# Nanobody substitutions against an SSI family serine proteinase inhibitor

The target is an SSI family serine proteinase inhibitor from Streptosporangiaceae.

Target sequence: MKARTKSLVVTVARGEAGTKPQRFALLSCSSALGTHPAPGKACPMLEKAGGDPANLQPDPAVACPMLFDPVTVTASGIWNDAYVRFEHTYGNACQLRAMTGAIFAF

Starting nanobody, numbered sequentially along the chain: DVQLQASGGGSVQAGGSLRLSCVASQNISPRILVGWYRQVPGSQRERVALIGDGVAYYAGSVEGRFTISRDNAKNSIYLQMNNLKPEDSAVYYCRALTSSSYWGQGTQVTVSS

A model of the two together, with the target as the first chain:
Amino acid sequence: MKARTKSLVVTVARGEAGTKPQRFALLSCSSALGTHPAPGKACPMLEKAGGDPANLQPDPAVACPMLFDPVTVTASGIWNDAYVRFEHTYGNACQLRAMTGAIFAF
Amino acid sequence: DVQLQASGGGSVQAGGSLRLSCVASQNISPRILVGWYRQVPGSQRERVALIGDGVAYYAGSVEGRFTISRDNAKNSIYLQMNNLKPEDSAVYYCRALTSSSYWGQGTQVTVSS
């Protein structure tokens, strides 16, 4: 039996760096274990992106203010046979939600 | 690591214009926020303008006078500064908001009344 791990620690930090996150969760897409509140919404998005948040497709229907109130997110862990390490700064929380959906909504 | 070099500073009279350039050492994804900060001696660096994923952000003090742009083919970021005021005098730095980027050398902008 060959099980493949699809688990990421996801974090959200205010500002331009991910070094002091205010919120975090364990997102498991390969088991029922984890702390993420909505893996059923987040995991299909990551599957479509091949486990790499850099490949996520933005929601074109969302309009966001041009207010700069930065938020930085990280995702780290294992997706199948690959080590995932992602960090990205969004201009505000609306942009974060538009680009990443439920993945960092916790 | 991504290194960024700012240039194009100089001295101008109030009401004048300058165009700053910043060249990155490697390609930076268009989704990554890049842009300009400035610092007056004795103060913290302040955000001036950032651009990423089709959205530009400006500090209120420069909105309508400054325009940020990006040329991905040249790995370059630009700041067009019009209607300059003495309070715009500072060292201007460019930066990409990634975990591996640095502050590069800045370029001095001096606006005389």
């Amino acid at each position: 039996m060959k099980a493949r791990t699809k688990s990421l620690v996801v974090t959200v930090a205010r500002g331009e760096a991910g070094t002091k996150p205010q919120r975090f969760a364990l997102l498991s897409c390969s088991s029922a274990l984890g702390t993420h509140p909505a893996p059923g919404k987040a995991c299909p998005m990551l599957e479509k992106a091949g486990g790499d948040p850099a490949n996520l497709q933005p929601d074109p229907a969302v309009a966001c203010p041009m207010l700069f109130d930065p938020v930085t997110v990280t995702a780290s862990g294992i997706w199948n046979d690959a080590y995932v390490r992602f960090e990205h700064t969004y201009g505000n929380a609306c942009q974060l939600r538009a680009m990443t959906g439920a993945i960092f909504a916790f | 690591d991504v290194q960024l070099q700012a240039s194009g500073g100089g001295s101008v009279q109030a009401g004048g214009s300058l165009r700053l350039s910043c060249v990155a050492s490697q390609n930076i994804s268009p989704r990554i926020l890049v842009g300009w900060y400035r610092q007056v001696p004795g103060s913290q660096r302040e955000r001036v303008a950032l651009i990423g994923d089709g959205v530009a952000y400006y500090a209120g003090s420069v909105e309508g006078r400054f325009t940020i742009s990006r040329d991905n083919a040249k790995n370059s970021i630009y700041l067009q500064m019009n209607n300059l005021k003495p309070e715009d005098s500072a060292v201007y730095y460019c930066r990409a908001l990634t975990s591996s980027s640095y502050w590069g050398q800045g370029t001095q902008v001096t606006v005389s009344s």

Nothing here is measured: all structures and effects on binding are computed predictions.

## Trial 1: T98D

Binder Thr98, in CDR3, makes no lasting contact with the target. The predicted binding outlook for T98D is negative against the reference, meaning the best design so far, here the starting nanobody. Asp98 finds no partner either, and binder Leu33 loses its contact with target Tyr90. The contacts do not explain how the added charge causes this, and the substitution is dropped.

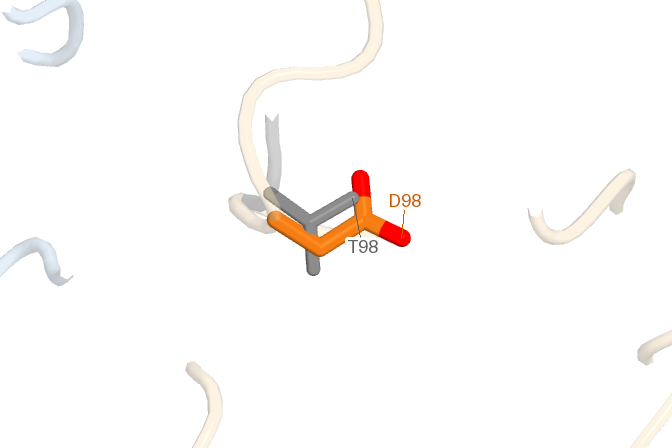
T98D, with the old side chain gray and the new one orange; target residues, blue in close-ups, are too distant to appear here. The close-ups each come from a single predicted structure, whose polar contacts are dashed; some don't hold up in repeat predictions, and the text doesn't count them.

## Trial 2: L50F+Y57R

In the binder's CDR2, Leu50 rests against target Phe68, while Tyr57 covers target Met66, Leu67, Phe68 and Gly91. This variant is predicted to bind far worse than the reference and is set aside. No reliable binding pose emerges. Placing a charged arginine on a largely nonpolar patch is a plausible cause, but this trial cannot separate the two substitutions.

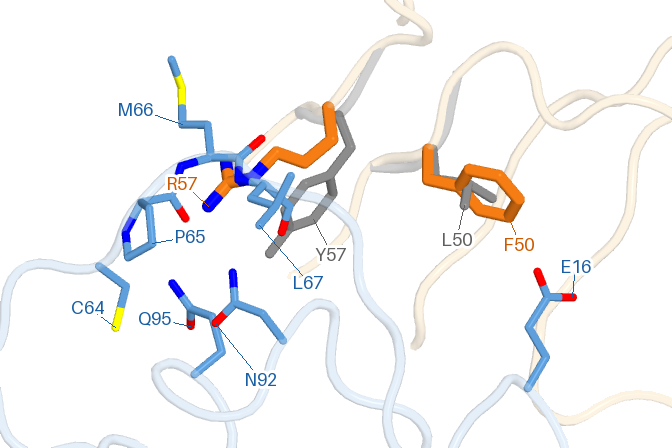
L50F+Y57R laid onto the earlier design's pose, near target Glu16, Met66, Leu67, Asn92 and Gln95.

## Trial 3: L33I+V55I

Binder Leu33, in CDR1, lies against target Thr89 and Tyr90, and Val55, in CDR2, only grazes target Met66 and Gln95. In the predictions, L33I+V55I outperforms the reference and replaces it. Ile33 keeps both partners and adds target Phe68, while Ile55 settles against Met66. Moving a branch at 33 and adding a carbon at 55 probably improve the nonpolar fit, though neither can be credited alone.

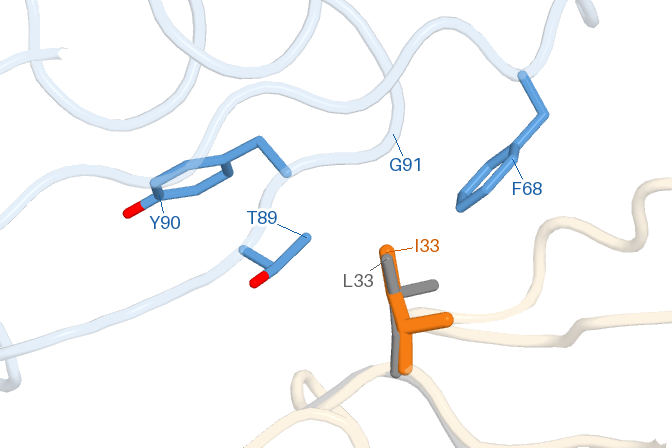
L33I beside target Phe68, Thr89, Tyr90 and Gly91.

## Trial 4: I33F+A56P

Binder Ile33 touches target Phe68, Thr89 and Tyr90, and Ala56, in CDR2, brushes target Met66. The computed binding outlook is strongly negative, so the reference stands. The variant has no dependable pose from which to read contacts. A phenyl ring may be too bulky at 33, or proline may distort CDR2 by restricting its backbone and removing an amide hydrogen.

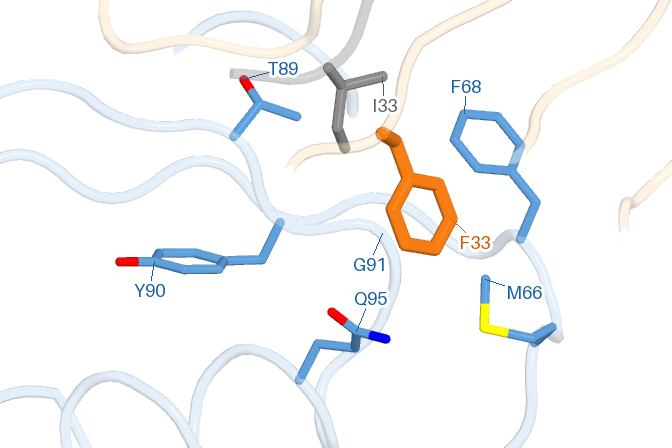
I33F among target Met66, Phe68, Thr89, Tyr90, Gly91 and Gln95.

## Trial 5: I33Q

Binder Ile33, which meets target Phe68, Thr89 and Tyr90, now changes alone to glutamine. The variant is expected to bind far worse and is discarded. It cannot be placed on the target with any certainty. A flexible side chain ending in a polar amide is probably a poor replacement for compact hydrocarbon beside two aromatic residues.

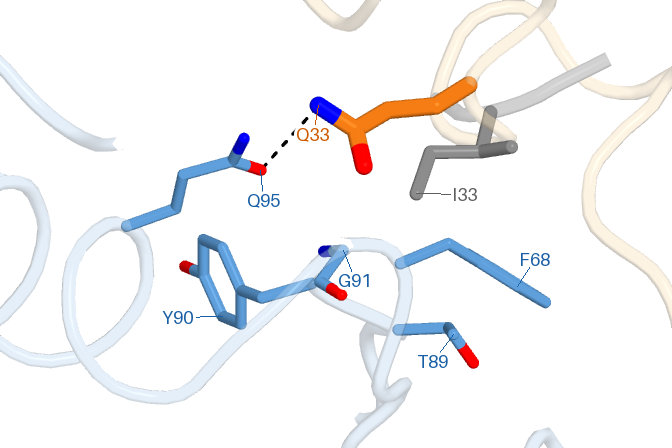
I33Q with target Phe68, Thr89, Tyr90, Gly91 and Gln95.

## Trial 6: Y57F+S99Y

Binder Tyr57 spans target Met66, Leu67 and Phe68, and Ser99, in CDR3, touches target Glu87. As modelled, the pair underperforms the reference and is not kept. Phe57 retains only Phe68. Tyr99 reaches target Arg85 as well as Glu87, but binder Ile33 loses target Thr89 and Tyr90. The hydroxyl of Tyr57 may help position its ring, although the larger residue at 99 could also cause the rearrangement.

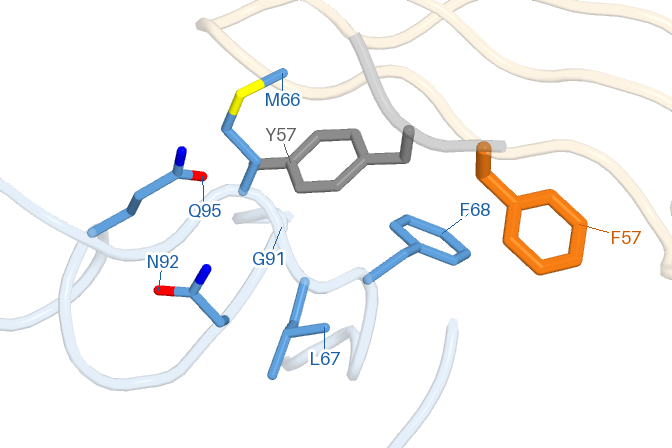
Y57F near target Met66, Leu67, Phe68, Gly91, Asn92 and Gln95.

## Trial 7: Y57N

Asparagine replaces binder Tyr57, which lies across the target loop residues Met66, Leu67 and Phe68. The predicted outlook for binding is strongly negative, leaving the reference unchanged. No convincing pose is found. Since this is the only substitution, position 57 evidently matters, probably because a short polar side chain cannot cover the nonpolar surface that a ring does.

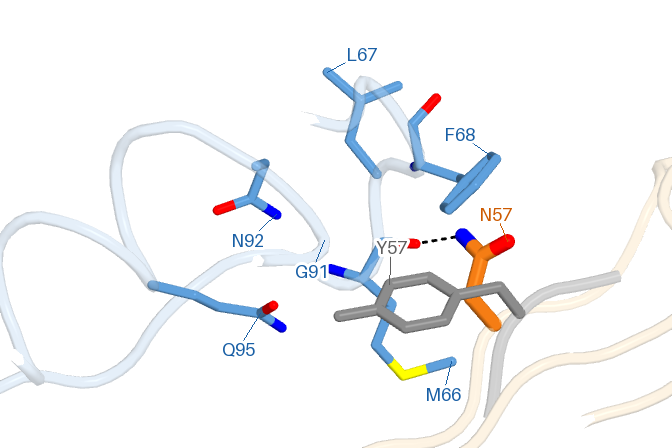
Y57N beside target Met66, Leu67, Phe68, Gly91, Asn92 and Gln95.

## Trial 8: L50F

Binder Leu50, whose partner is target Phe68, becomes phenylalanine. This variant is predicted to bind better and becomes the reference. Phe50 has the same partner, so the gain plausibly comes from a closer fit between two aromatic rings. It comes even though binder Arg31 loses a hydrogen bond to the backbone of target Leu56, and binder Arg95 loses its salt bridge to target Glu16. The result points to Y57R as the likely problem in trial 2, although that trial uses a different background.

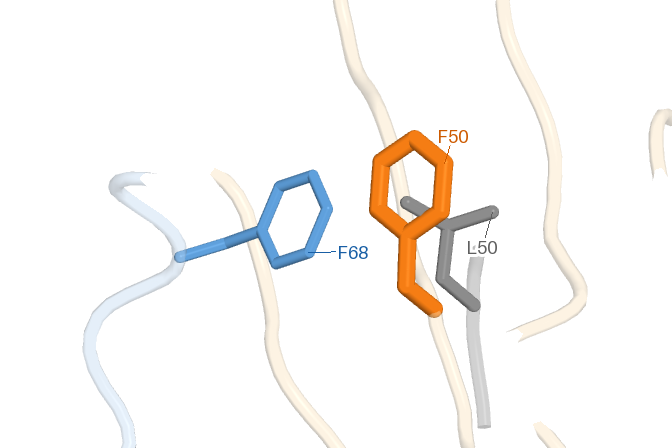
L50F next to target Phe68.

## Trial 9: R31T+Y58W

In the current reference, binder Arg31, in CDR1, hydrogen-bonds to the backbone of target Ala54, and Tyr58, in CDR2, just reaches target Met66. The pair is computed to outperform the reference and is carried forward. Thr31 makes a backbone hydrogen bond to target His88. Trp58 leans on Met66, and its backbone hydrogen-bonds to the backbones of target Met66 and Phe68. Binder Leu97 also gains Phe68, while binder Tyr57 gives up target Leu67. The broad indole may hold CDR2 close enough for the main chains to pair, but its share of the gain is not isolated.

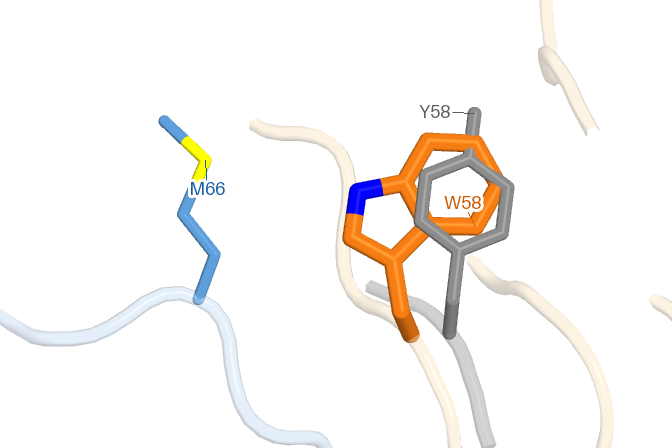
Y58W next to target Met66.

## Trial 10: D53L

Binder Asp53, in CDR2, makes only glancing contact with Met99 in a target helix. The modelled binding outlook for D53L is strongly negative, so aspartate stays. Leu53 contacts target Gln95 and forms a backbone hydrogen bond to it. Binder Ile55 picks up target Gly91 and Gln95, while binder Tyr57 loses both, along with target Met66. The new contacts seem to come at Tyr57's expense, suggesting that even a residue with little contact can influence how its loop sits.

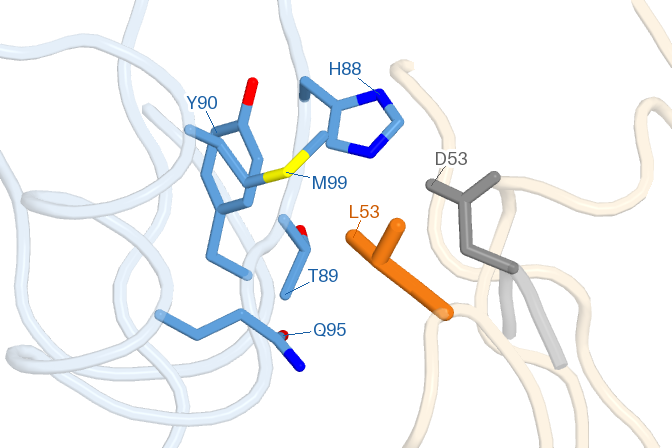
D53L with target His88, Thr89, Tyr90, Gln95 and Met99.

## Trial 11: F50W+D53G

Binder Phe50 sits against target Phe68, and binder Asp53 skims target Met99. This variant is expected to bind far worse than the reference and is dropped. Trp50 still meets Phe68, and Gly53 has no stable partner. Binder Arg95 regains its salt bridge with target Glu16, but binder Trp58 loses its backbone pairing with target Met66 and Phe68. A larger ring at 50 could wedge the chains apart, or glycine could loosen CDR2.

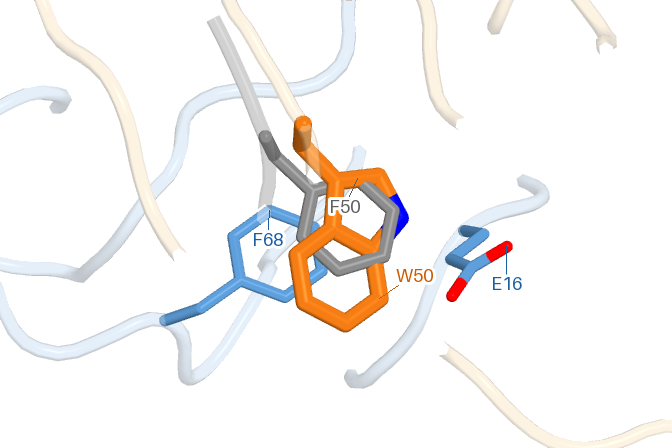
F50W with target Glu16 and Phe68.

## Trial 12: A56V+Y57H

Binder Ala56 lightly touches target Met66, while binder Tyr57 covers target Met66, Phe68, Gly91 and Gln95. In the predictions, the pair falls far short of the reference, which is retained. The binder shifts on the target. Val56 still only grazes Met66, His57 keeps Phe68 alone, and binder Trp58 loses its backbone bond to Met66. The smaller, more polar imidazole probably cannot stand in for tyrosine, though valine may contribute to the loss.

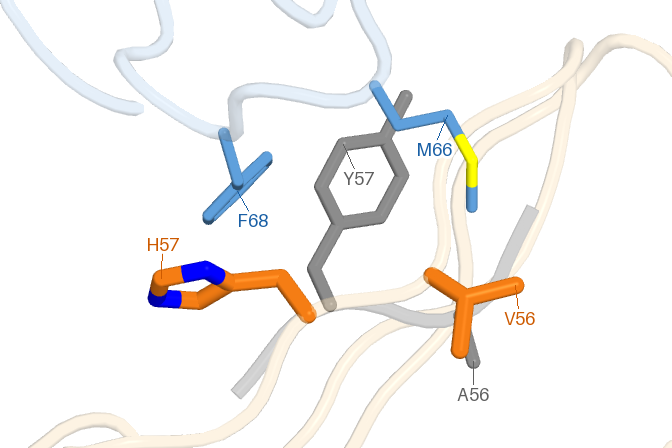
A56V+Y57H near target Met66 and Phe68, with the old binder laid onto the new pose.

## Trial 13: I32V+I33F

In the binder's CDR1, Ile32 brushes target His88, and Ile33 rests on target Phe68 and Tyr90. The computed outlook for binding is strongly negative, and both isoleucines stay. Val32 has no persistent contact. Phe33 keeps the old partners and adds target Thr89 and Gly91, while binder Leu97 loses Phe68. Wider contact need not mean a better fit: the ring may crowd this site. That agrees with trial 4, but I33F is not tested alone in either case.

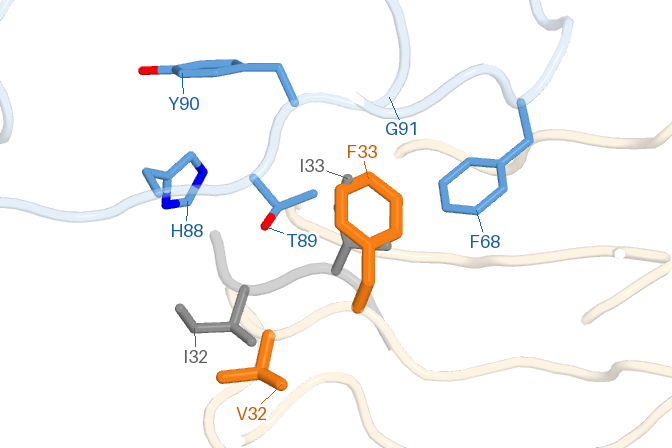
I32V+I33F beside target Phe68, His88, Thr89, Tyr90 and Gly91.

## Trial 14: I32R+W58V

Binder Ile32 has marginal contact with target His88. Binder Trp58 lies on target Met66 and pairs with the backbones of Met66 and Phe68. The variant is predicted to bind far worse and is not adopted. Neither new residue holds a target contact, the binder changes position, and its Tyr57 loses target Met66 and Gly91. Removing the indole is a likely cause, although the new charge at 32 may also matter.

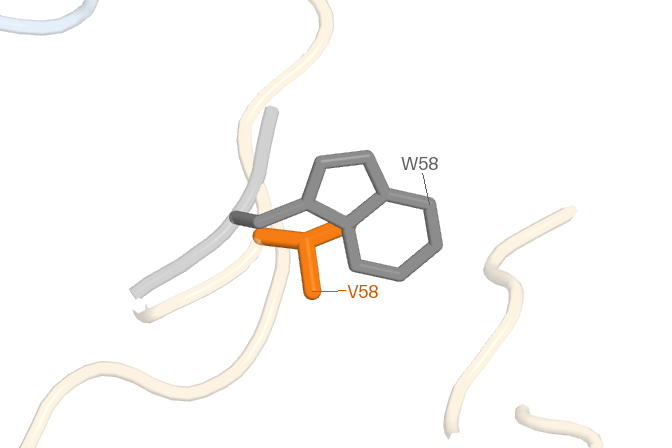
W58V with the old binder laid onto the new pose and no target residue near enough to draw.

## Trial 15: F50L

Binder Phe50, in contact with target Phe68, returns to the starting leucine. As modelled, F50L underperforms the reference by a wide margin, so phenylalanine remains. Leu50 still touches Phe68, but the pose moves: binder Ile33, Arg47 and Tyr57 lose target Tyr90, Pro70 and Met66, respectively. Together with trial 8, this suggests that the phenyl ring helps seat the surrounding interface.

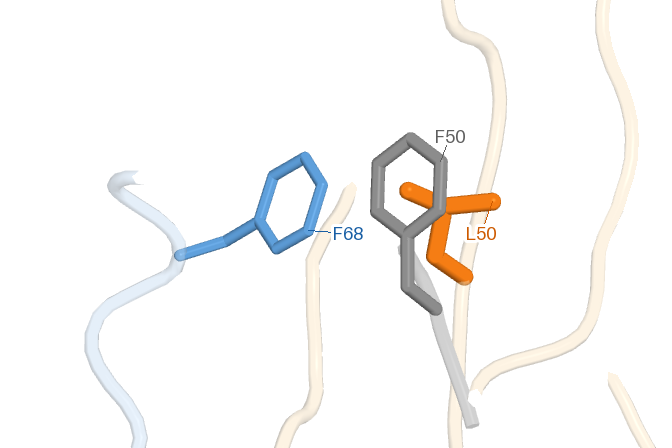
F50L beside target Phe68.

## Trial 16: W58M

Methionine replaces binder Trp58, which contacts target Met66 and makes main-chain hydrogen bonds with Met66 and Phe68. The predicted binding outlook is strongly negative, and the reference holds. Met58 keeps none of these contacts, and binder Tyr57 loses target Met66, Gly91 and Gln95. Hydrophobicity alone appears insufficient. Tyrosine, valine and methionine all lack the backbone pairing, so it probably depends on the large, rigid indole positioning the chain.

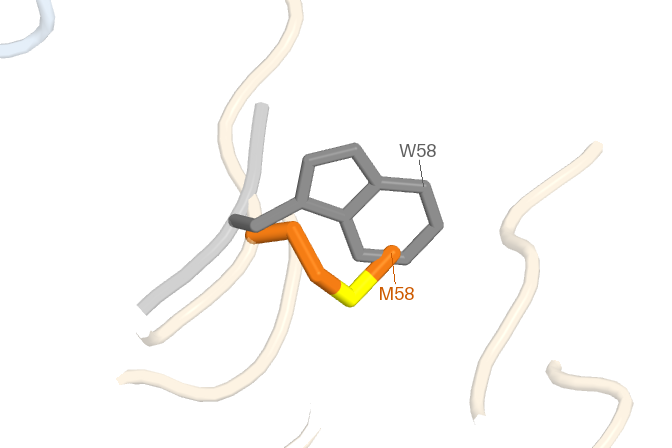
W58M with the old binder laid onto the new pose and no target residue within drawing range.

## Final design: R31T+L33I+L50F+V55I+Y58W

The best design is the variant from trial 9, which also carries the substitutions of trials 3 and 8. It is predicted to bind far better than the starting nanobody, and its interface is modelled with confidence.

Final sequence: DVQLQASGGGSVQAGGSLRLSCVASQNISPTIIVGWYRQVPGSQRERVAFIGDGIAYWAGSVEGRFTISRDNAKNSIYLQMNNLKPEDSAVYYCRALTSSSYWGQGTQVTVSS

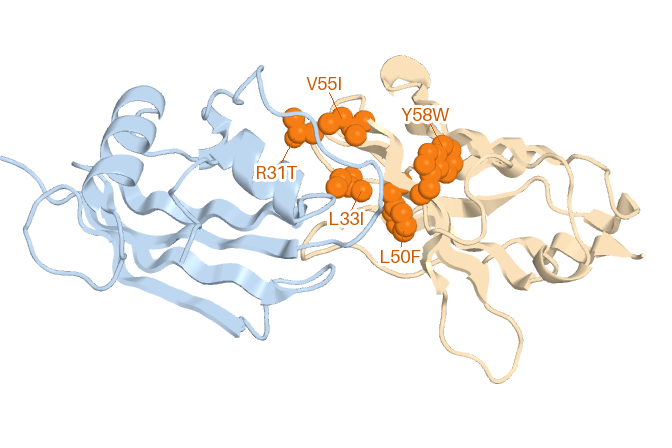
The whole final complex, with the target pale blue, the binder pale orange and the side chains that differ from the start as orange spheres.

## What this target wants from a binder

The predictions favor a close-fitting nonpolar cluster around target Phe68, supplied mainly by binder Ile33, Phe50, Tyr57 and Leu97. Position 33 suits a compact, branched side chain that also reaches target Tyr90, and position 50 prefers phenylalanine to leucine. Position 57 does best with tyrosine, which extends over target Met66, Gly91 and Gln95. At 58, tryptophan is favored, resting on Met66 while its backbone pairs with the target loop. Thr31 and Ile55 belong to the best binder, but their individual value is untested.

Polar contacts complete the site. Binder framework residues Tyr37 and Arg47, neither of them varied, hold target Glu16 through a hydrogen bond and a salt bridge, and binder Thr31 makes a backbone hydrogen bond to target His88.

In the binder, the predictions disfavor Gln33, Leu53, Asn57, Met58 and Asp98, each tested alone. Larger rings at 33 and 50 and the other replacements of Tyr57 also fare poorly, though only tested in pairs. New contacts elsewhere are not predicted to compensate when Tyr57 loses most of its partners or Trp58 loses its backbone pairing.